A glutamate on a loop of the target, a DinB family protein from a Gemmatimonadales bacterium, places a negative charge near the open edge of a β-strand. Loop and strand together form the site for a 68-residue minibinder. All complexes here are computed models, and all outcomes are predictions rather than measurements.

Target sequence: MHPELDHHARLLRYDAWANAEAVSSLGRGTPSAQALRWMGHIVGSELLWISRLTEEPPRLAVWPELDVEAAAARVDELARAWPSYLSGVGAEDLGDGVAYRNSLGEFWTSTVGDILTHVVIHSAYHRGQIAAAVRSAGGEPAYTDFIHAARRDLIE

Starting binder: MKEETRRVIIMKFFDMGDGSVWVGLSEKIKDLDTKRSISFMFANATFDAEGMTLDEIIKKAKEKLKKF

Co-folded model of the target and the binder:
Amino acid sequence: MHPELDHHARLLRYDAWANAEAVSSLGRGTPSAQALRWMGHIVGSELLWISRLTEEPPRLAVWPELDVEAAAARVDELARAWPSYLSGVGAEDLGDGVAYRNSLGEFWTSTVGDILTHVVIHSAYHRGQIAAAVRSAGGEPAYTDFIHAARRDLIE
Amino acid sequence: MKEETRRVIIMKFFDMGDGSVWVGLSEKIKDLDTKRSISFMFANATFDAEGMTLDEIIKKAKEKLKKF
């Protein structure tokens, strides 16, 4: 009933699917250290944003050292955490501000809606880097284009 | 007019699962004209709470966050 909120929810379901595909691609061979660092950063960054949105302690460093199994576990955790967070959010809340300090200590305010959008875009950026590293190591990267997932009904 | 803002300070406690407790202080400011709010957690601390009563935990939290 709230098209804007439904859109954010759909993008975060895409994000969970895409991150699961990406971490699976790391498990099919010997993952490059750099690909694991970027996968760790995706899950660490998403957990940081959740901690800012919920005002709870962060669960993970932003650049954690994870093996594939640990990264996969965090991807599964986030696939549950985002729907749980969104269940308490109304469309009217998307314009509310969240203040925080970034890694450089700078003070910022971002809207809930922009944070949700940022999470999806930021993860996609790093999945591109992961895909390149997987291919350079001789592996088969995951195919996580949004429109591919949408056309094949992989998000719903 | 000028008094169209509401401010609330919230203290949250979180059981860390290892015998420690995290406590956070947040400020929420709501503009009553626009209905927009801004939230900011401005202080937090973690301390060992093993064996503490609820009253002891609250007292410890107030001491840890005294400067805020």
């Amino acid at each position: 009933m709230h098209p804007e909120l439904d859109h954010h929810a759909r993008l975060l379901r895409y994000d969970a699917w895409a991150n699961a595909e990406a971490v699976s691609s790391l498990g099919r061979g010997t993952p490059s250290a750099q690909a694991l660092r970027w996968m760790g950063h995706i899950v660490g960054s998403e957990l940081l944003w959740i901690s800012r949105l919920t005002e709870e302690p962060p669960r993970l460093a932003v650049w954690p050292e994870l093996d594939v199994e640990a990264a996969a576990a965090r991807v599964d955790e986030l696939a549950r955490a985002w729907p749980s967070y969104l269940s308490g959010v109304g469309a009217e809340d998307l314009g509310d501000g969240v203040a925080y300090r970034n890694s450089l200590g700078e003070f910022w305010t971002s809207t809930v809606g922009d944070i949700l959008t940022h999470v999806v875009i930021h993860s996609a950026y790093h999945r591109g880097q992961i895909a390149a590293a997987v291919r350079s190591a001789g592996g088969e990267p995951a195919y996580t284009d949004f429109i591919h997932a949408a056309r094949r009904d992989l998000i719903e | 007019m000028k008094e169209e803002t509401r401010r609330v300070i919230i203290m949250k406690f979180f059981d860390m699962g290892d015998g420690s407790v995290w406590v956070g202080l947040s400020e929420k400011i709501k503009d009553l004209d626009t209905k927009r709010s801004i939230s900011f957690m401005f202080a937090n601390a973690t301390f060992d709470a093993e064996g503490m009563t609820l009253d002891e935990i609250i007292k410890k939290a107030k001491e840890k966050l005294k400067k805020f």

The binder's third strand pairs with that edge, Ser37 and Ser39 making backbone hydrogen bonds along target Gly97 and Ala99. From its first two strands, Lys12 and Ser26 reach the glutamate, target Glu55, while binder Phe14, Met16 and Trp22 gather around target Pro57.

## Variant 1

Arg36Glu/Ile38Thr/Ser39Leu/Phe40Leu is predicted to diminish binding greatly. These third-strand positions originally meet target Glu92, Gly95, Gly97 and the patch around Ala99. No reliable complex emerges, so repulsion between binder Glu36 and the nearby target acids is only one possible cause.

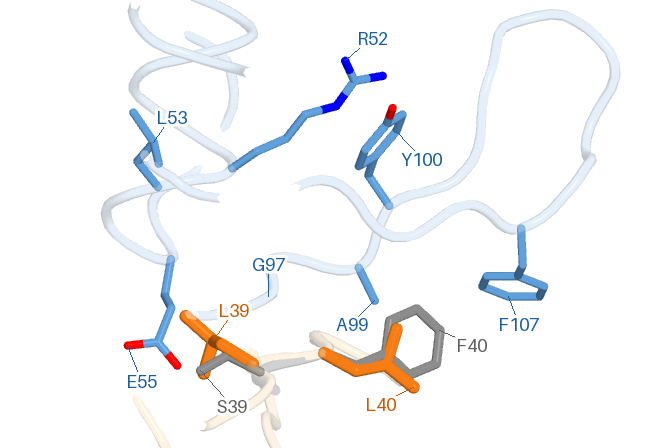
Ser39Leu/Phe40Leu near target Glu55, Ala99 and Phe107, with old side chains gray, new ones orange and target residues blue. Dashes in these pictures mark polar contacts in a single prediction; the discussion ignores those that don't recur across predictions.

## Variant 2

Lys12Arg/Phe14Leu comes out behind the start in the prediction. On the binder's first strand, Arg12 keeps the lysine's contacts and adds a salt bridge to target Glu56, while Leu14 touches target Glu56 as well as Pro57. These added contacts do not explain the loss.

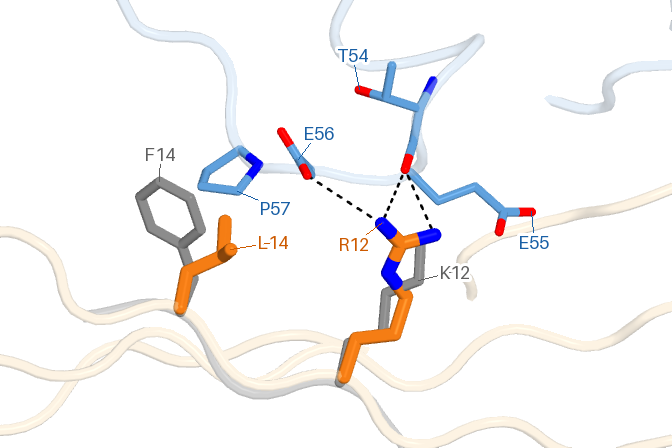
Lys12Arg/Phe14Leu beside target Thr54, Glu55, Glu56 and Pro57.

## Variant 3

Ser26Glu/Ser37Asn/Ile38Leu/Phe40Ile is expected to be a much weaker binder than the start, and its placement is uncertain. The two binder serines originally hydrogen-bond to target Glu55 and Asp96. Glutamate at position 26 would plausibly set one negative charge against another.

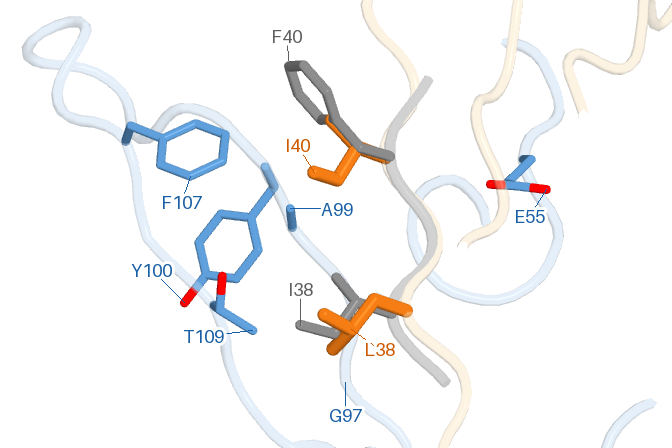
Ile38Leu/Phe40Ile, overlaid on the earlier pose, near target Gly97, Ala99 and Phe107.

## Variant 4

With Ser37Lys/Ile38Phe/Ser39Arg/Met41Ile, the design falls far behind in the prediction. No trustworthy arrangement takes the place of the original pairing with target Gly97 and Ala99. Three larger side chains in a row may keep the backbones from approaching closely.

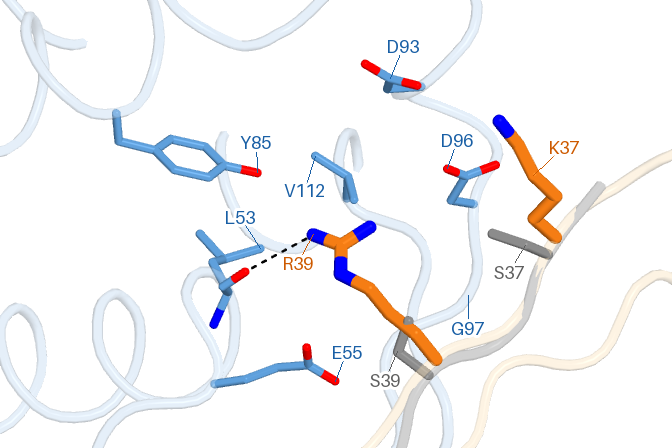
Ser37Lys/Ser39Arg near target Glu55, Asp93, Asp96 and Gly97.

## Variant 5

Thr5Leu/Ser39Thr leaves predicted binding about level, so the start is retained. Binder position 5 has no lasting target contact in either form. Thr39, whose branched side chain suits a strand, preserves the backbone pairing and also touches target Glu55.

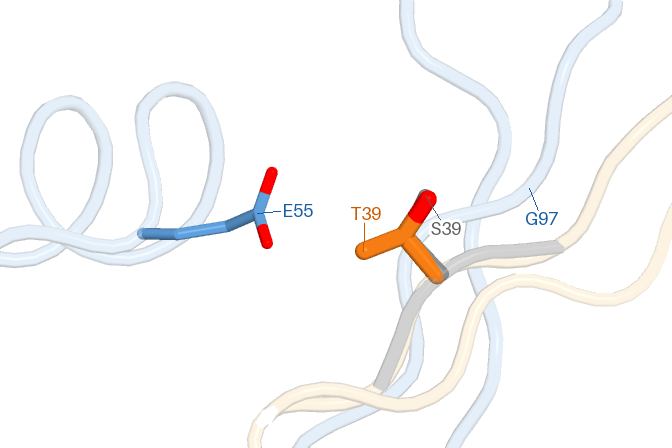
Ser39Thr with target Glu55 and Gly97.

## Variant 6

Ser26Thr/Phe40Thr roughly ties with the start in the prediction and is not kept. Binder position 26 trades its hydrogen bond to target Glu55 for packing, while position 40 loses target Tyr100 but retains Ala99 and Phe107. The binder's aromatic ring appears dispensable here.

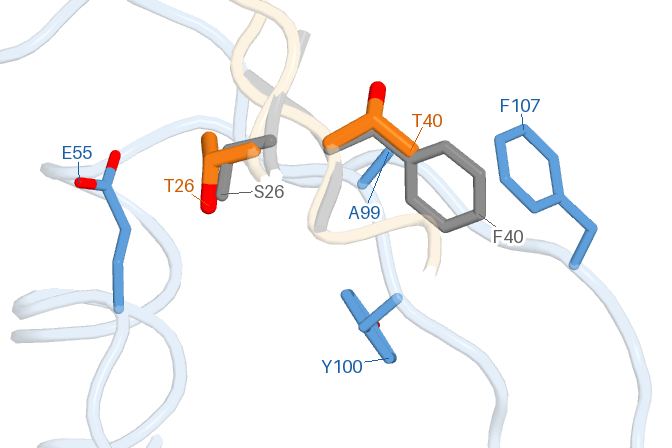
Ser26Thr/Phe40Thr with target Glu55, Ala99, Tyr100 and Phe107.

## Variant 7

Arg36Asn/Phe40Leu is predicted to diminish binding. Binder Asn36 keeps the arginine's contacts and gains a hydrogen bond to target Asp96, but binder Ser37 loses one to that residue. Leu40 gives up target Tyr100, a loss tolerated in variant 6, so the rearrangement around Asp96 may matter more.

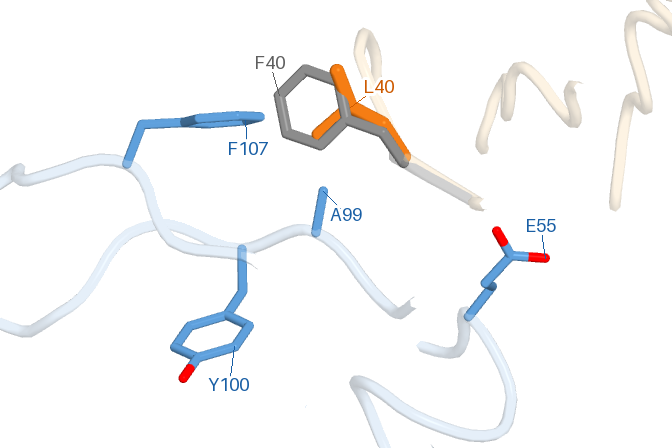
Phe40Leu beside target Ala99, Tyr100 and Phe107.

## Variant 8

Lys12Leu/Met16Asp/Ser37Asp/Phe40Leu comes out far behind in the prediction, without a dependable bound structure. It removes the binder's salt bridge to target Glu55 and puts acids at positions that met target Pro57 and Asp96. Extra negative charge probably suits this acidic site poorly.

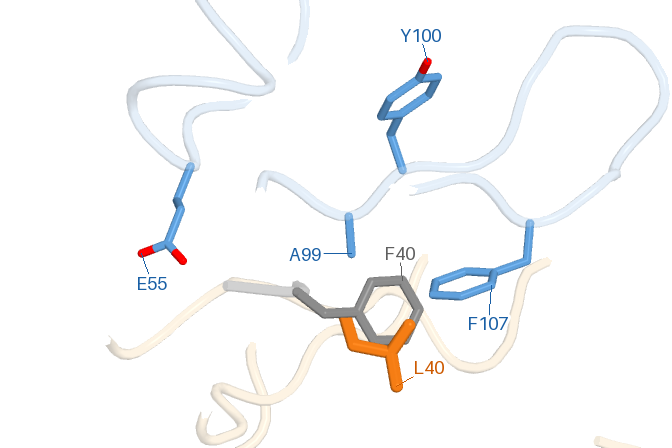
Phe40Leu with target Glu55, Ala99, Tyr100 and Phe107.

## Variant 9

Met16Phe/Ser26Asp/Ser37Asp/Ile38Val is expected to be a far weaker binder. Both binder serines that hydrogen-bond to target Glu55 and Asp96 become acids themselves. Repulsion is a reasonable guess, though the modelled complex is too uncertain to show it.

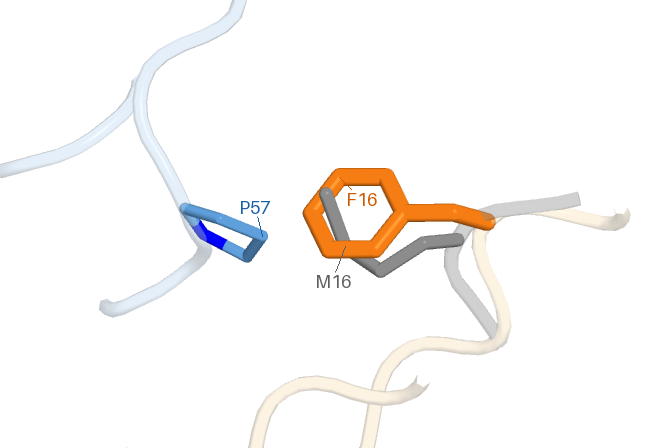
Met16Phe, overlaid on the earlier pose, beside target Pro57.

## Variant 10

Phe14Tyr/Lys35Leu/Ile38Arg/Phe40Pro is predicted to diminish binding sharply, leaving the start as the best design so far. The new contacts cannot be read reliably. Proline lacks a backbone NH and could distort the binder's third strand where it lay against target Ala99.

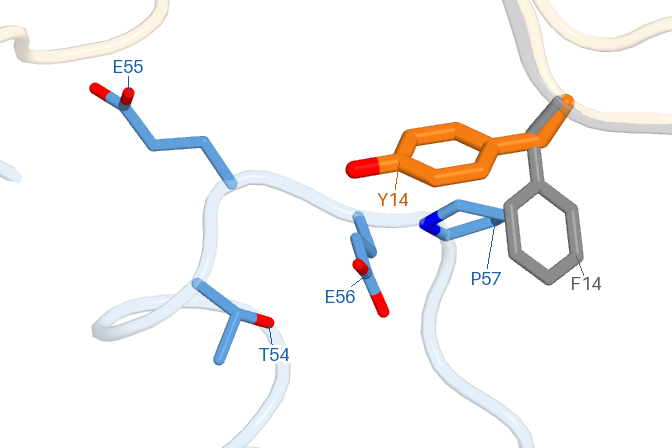
Phe14Tyr, overlaid on the earlier pose, near target Glu56 and Pro57.

## Variant 11

Ile10Arg/Phe40Thr is predicted to boost binding and becomes the best design so far. On the binder's first strand, Ile10 had no steady partner, whereas Arg10 forms a salt bridge with target Glu55 as binder Lys12 loses its own. Thr40 again rests on target Ala99 and Phe107. Since it brought no evident gain in variant 6, the arginine is the likelier contributor, although it is never tested alone.

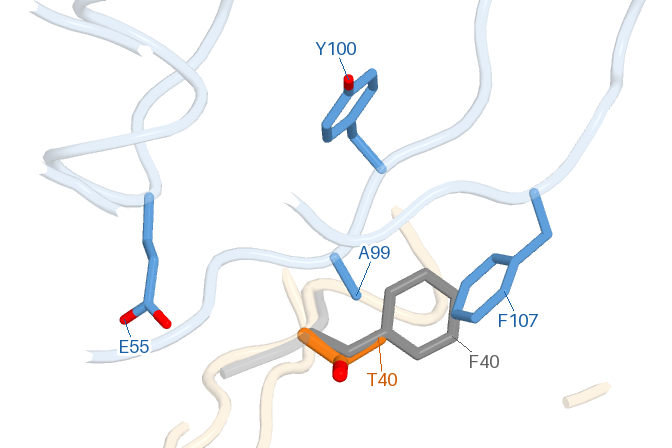
Phe40Thr beside target Ala99, Tyr100 and Phe107.

## Variant 12

Arg10Gln/Glu27Lys comes out behind variant 11 in the prediction. Neutral Gln10 only grazes target Glu55, and binder position 27 loses its faint contact with the same residue. This supports a role for the salt bridge, which a positive charge elsewhere apparently cannot replace.

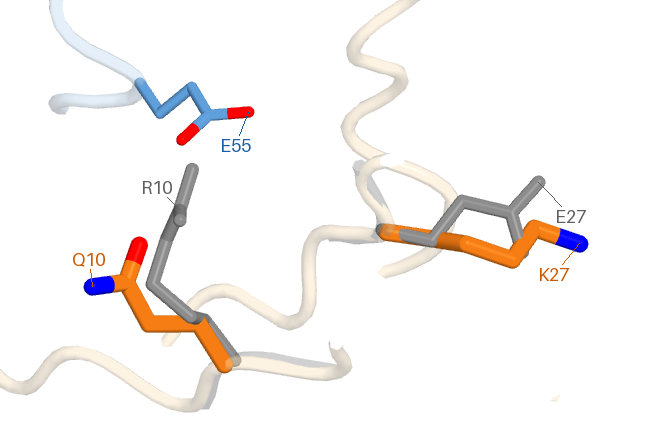
Arg10Gln/Glu27Lys with target Glu55.

## Variant 13

Met16Glu/Ser26Asp/Arg36Ile/Ser39Asn is expected to be a much weaker binder than variant 11, with no convincing docking. An acid again replaces the serine facing target Glu55, and isoleucine lacks the polar side chain that arginine offered near target Glu92. Either could contribute.

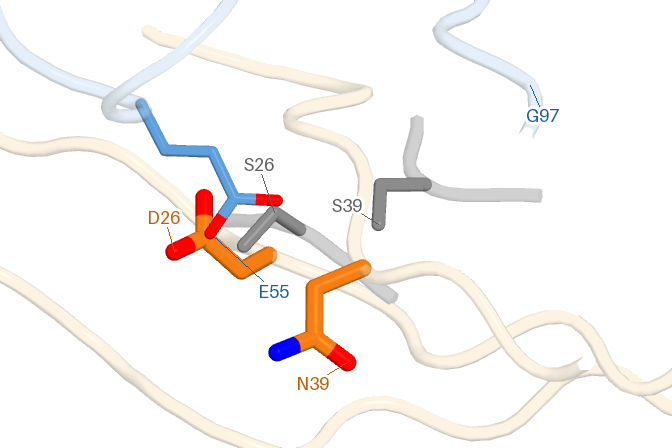
Ser26Asp/Ser39Asn, overlaid on the earlier pose, near target Glu55 and Gly97.

## Variant 14

Arg10Trp/Phe14Leu/Met16Ala/Ile38Thr is predicted to diminish binding. Binder Trp10 lies against target Glu55 without pairing its charge, Ala16 no longer reaches target Pro57, and Ser37 loses a hydrogen bond to target Asp96. A new salt bridge from binder Lys12 to target Glu56 seemingly fails to compensate.

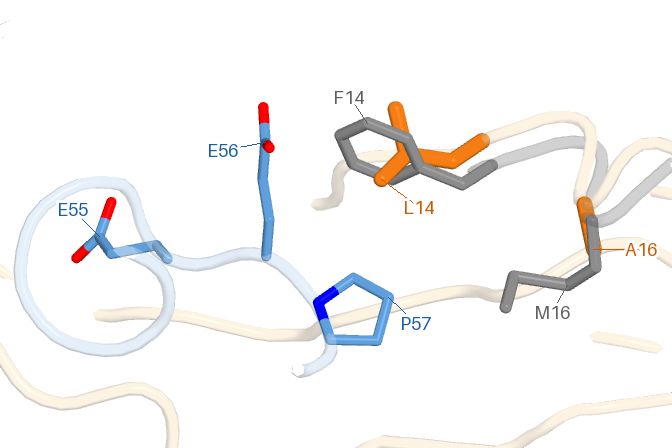
Phe14Leu/Met16Ala near target Glu55, Glu56 and Pro57.

## Variant 15

Lys12Arg/Phe14Leu/Met16Phe/Arg36Ile lands far behind variant 11 in the prediction. It alters three binder positions on the target's Thr54 to Pro57 loop and another beside target Glu92. Without a credible complex, their effects cannot be separated.

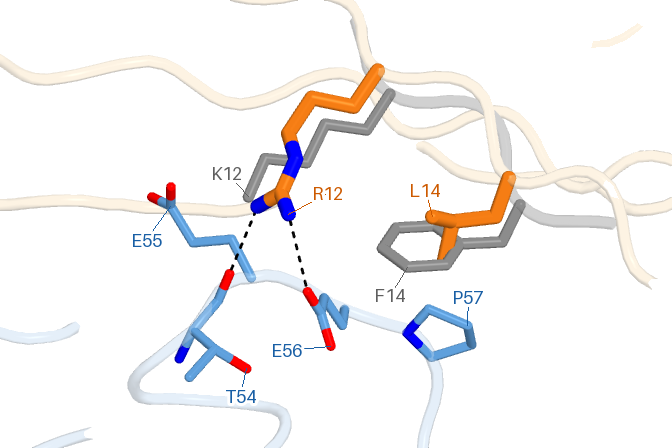
Lys12Arg/Phe14Leu with target Thr54 through Pro57.

## Variant 16

Lys12Arg/Phe14Tyr/Trp22Tyr/Ser26Val is expected to be a weaker binder than variant 11. On the binder's second strand, the smaller Tyr22 keeps target Pro57 but loses Glu56, and Val26 cannot hydrogen-bond to target Glu55 through its side chain. These losses may outweigh the salt bridge that binder Arg12 makes with that glutamate.

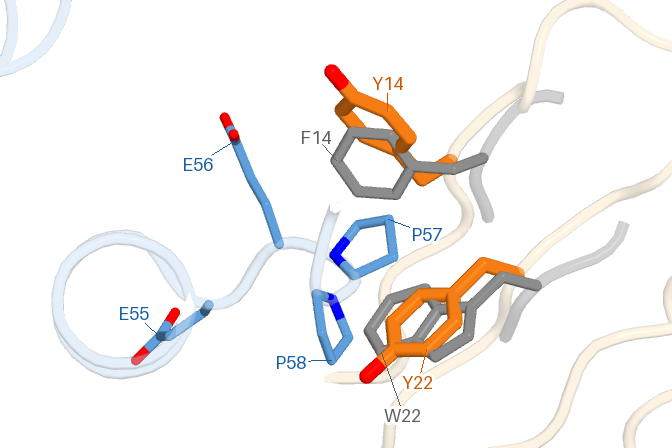
Phe14Tyr/Trp22Tyr beside target Glu55 through Pro58.

## Variant 17

Gly24Leu/Ile38Val/Ser39Thr/Met41Ile comes out ahead of variant 11 in the prediction, and all four replacements carry forward. On the binder's second strand, Leu24 reaches target Glu55 where glycine offered no side chain. Thr39 also touches that glutamate, and Val38 stays on target Gly97.

Binder Ile41 trades methionine's contact with target Glu55 for one with Arg52 and adds a backbone hydrogen bond to target Ala99. Binder Trp22 spreads onto target Glu55 and Pro58, while the Lys12 hydrogen bond moves from the backbone of target Thr54 to that of Glu55. Fuller packing and longer strand pairing plausibly act together.

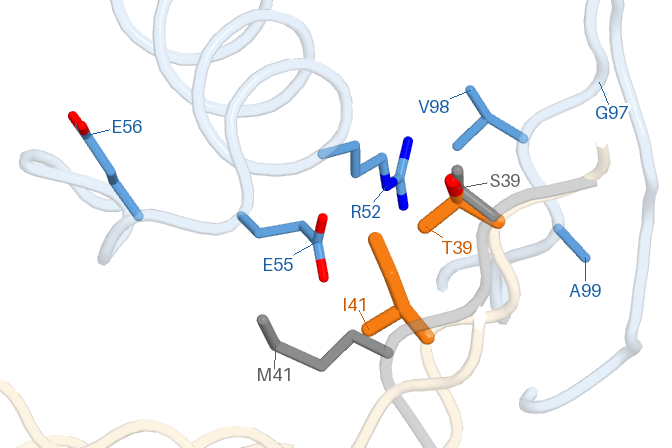
Ser39Thr/Met41Ile among target Arg52, Glu55, Gly97 and Ala99.

## Variant 18

Glu3Pro/Phe14Thr/Ala61Gly/Lys67Asn is expected to be a stronger binder than variant 17 and is kept. Binder Thr14 retains target Pro57 but leaves Glu56, which now forms a salt bridge with binder Lys12. Binder Met16 also reaches target Arg59. The smaller threonine may let its neighbours settle differently, but the replacements at binder loop position 3 and helix positions 61 and 67 could act indirectly, despite making no steady target contact.

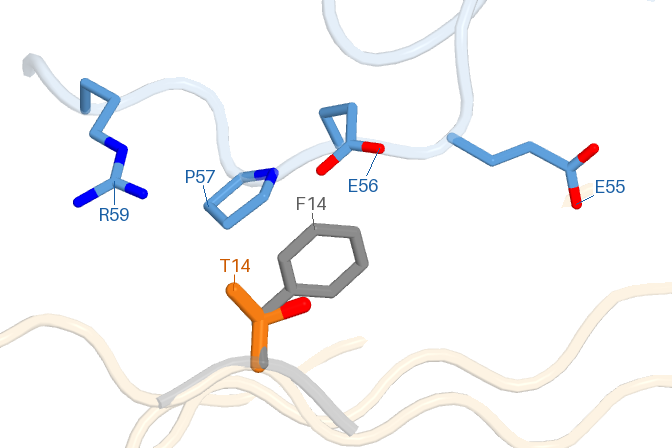
Phe14Thr near target Glu56, Pro57 and Arg59.

## The resulting design

Variant 18 is the best overall, far ahead of the start in the prediction and with a confidently modelled interface. It combines the replacements from variants 11, 17 and 18.

Final binder: MKPETRRVIRMKFTDMGDGSVWVLLSEKIKDLDTKRSVTTIFANATFDAEGMTLDEIIKKGKEKLKNF

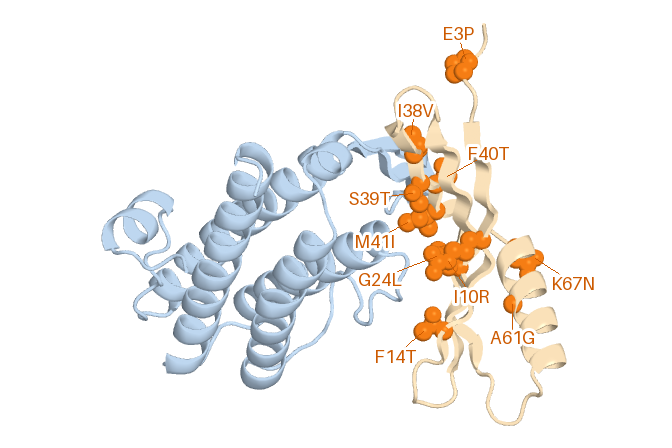
The whole final complex, with the target pale blue, the binder pale orange and side chains that differ from the start as orange spheres.

The predictions favor a binder that pairs a strand with target Gly97 to Ala99 and surrounds target Glu55. Around that glutamate, they favor a positive Arg10, a small hydrogen-bonding Ser26, and packing from Leu24 and Thr39. Further along the loop, binder Lys12 pairs with target Glu56, while a broad aromatic Trp22, a flexible Met16 and a compact Thr14 cover target Pro57.

On the pairing strand, they favor binder Arg36 and Ser37 beside target Asp96, followed by β-branched valine, threonine or isoleucine at positions 38 to 41. They disfavor acids at binder positions 16, 26, 36 and 37, bulky side chains at 37 and 39, and proline within this strand. Because every variant combines replacements, these preferences are better supported as a set than one position at a time.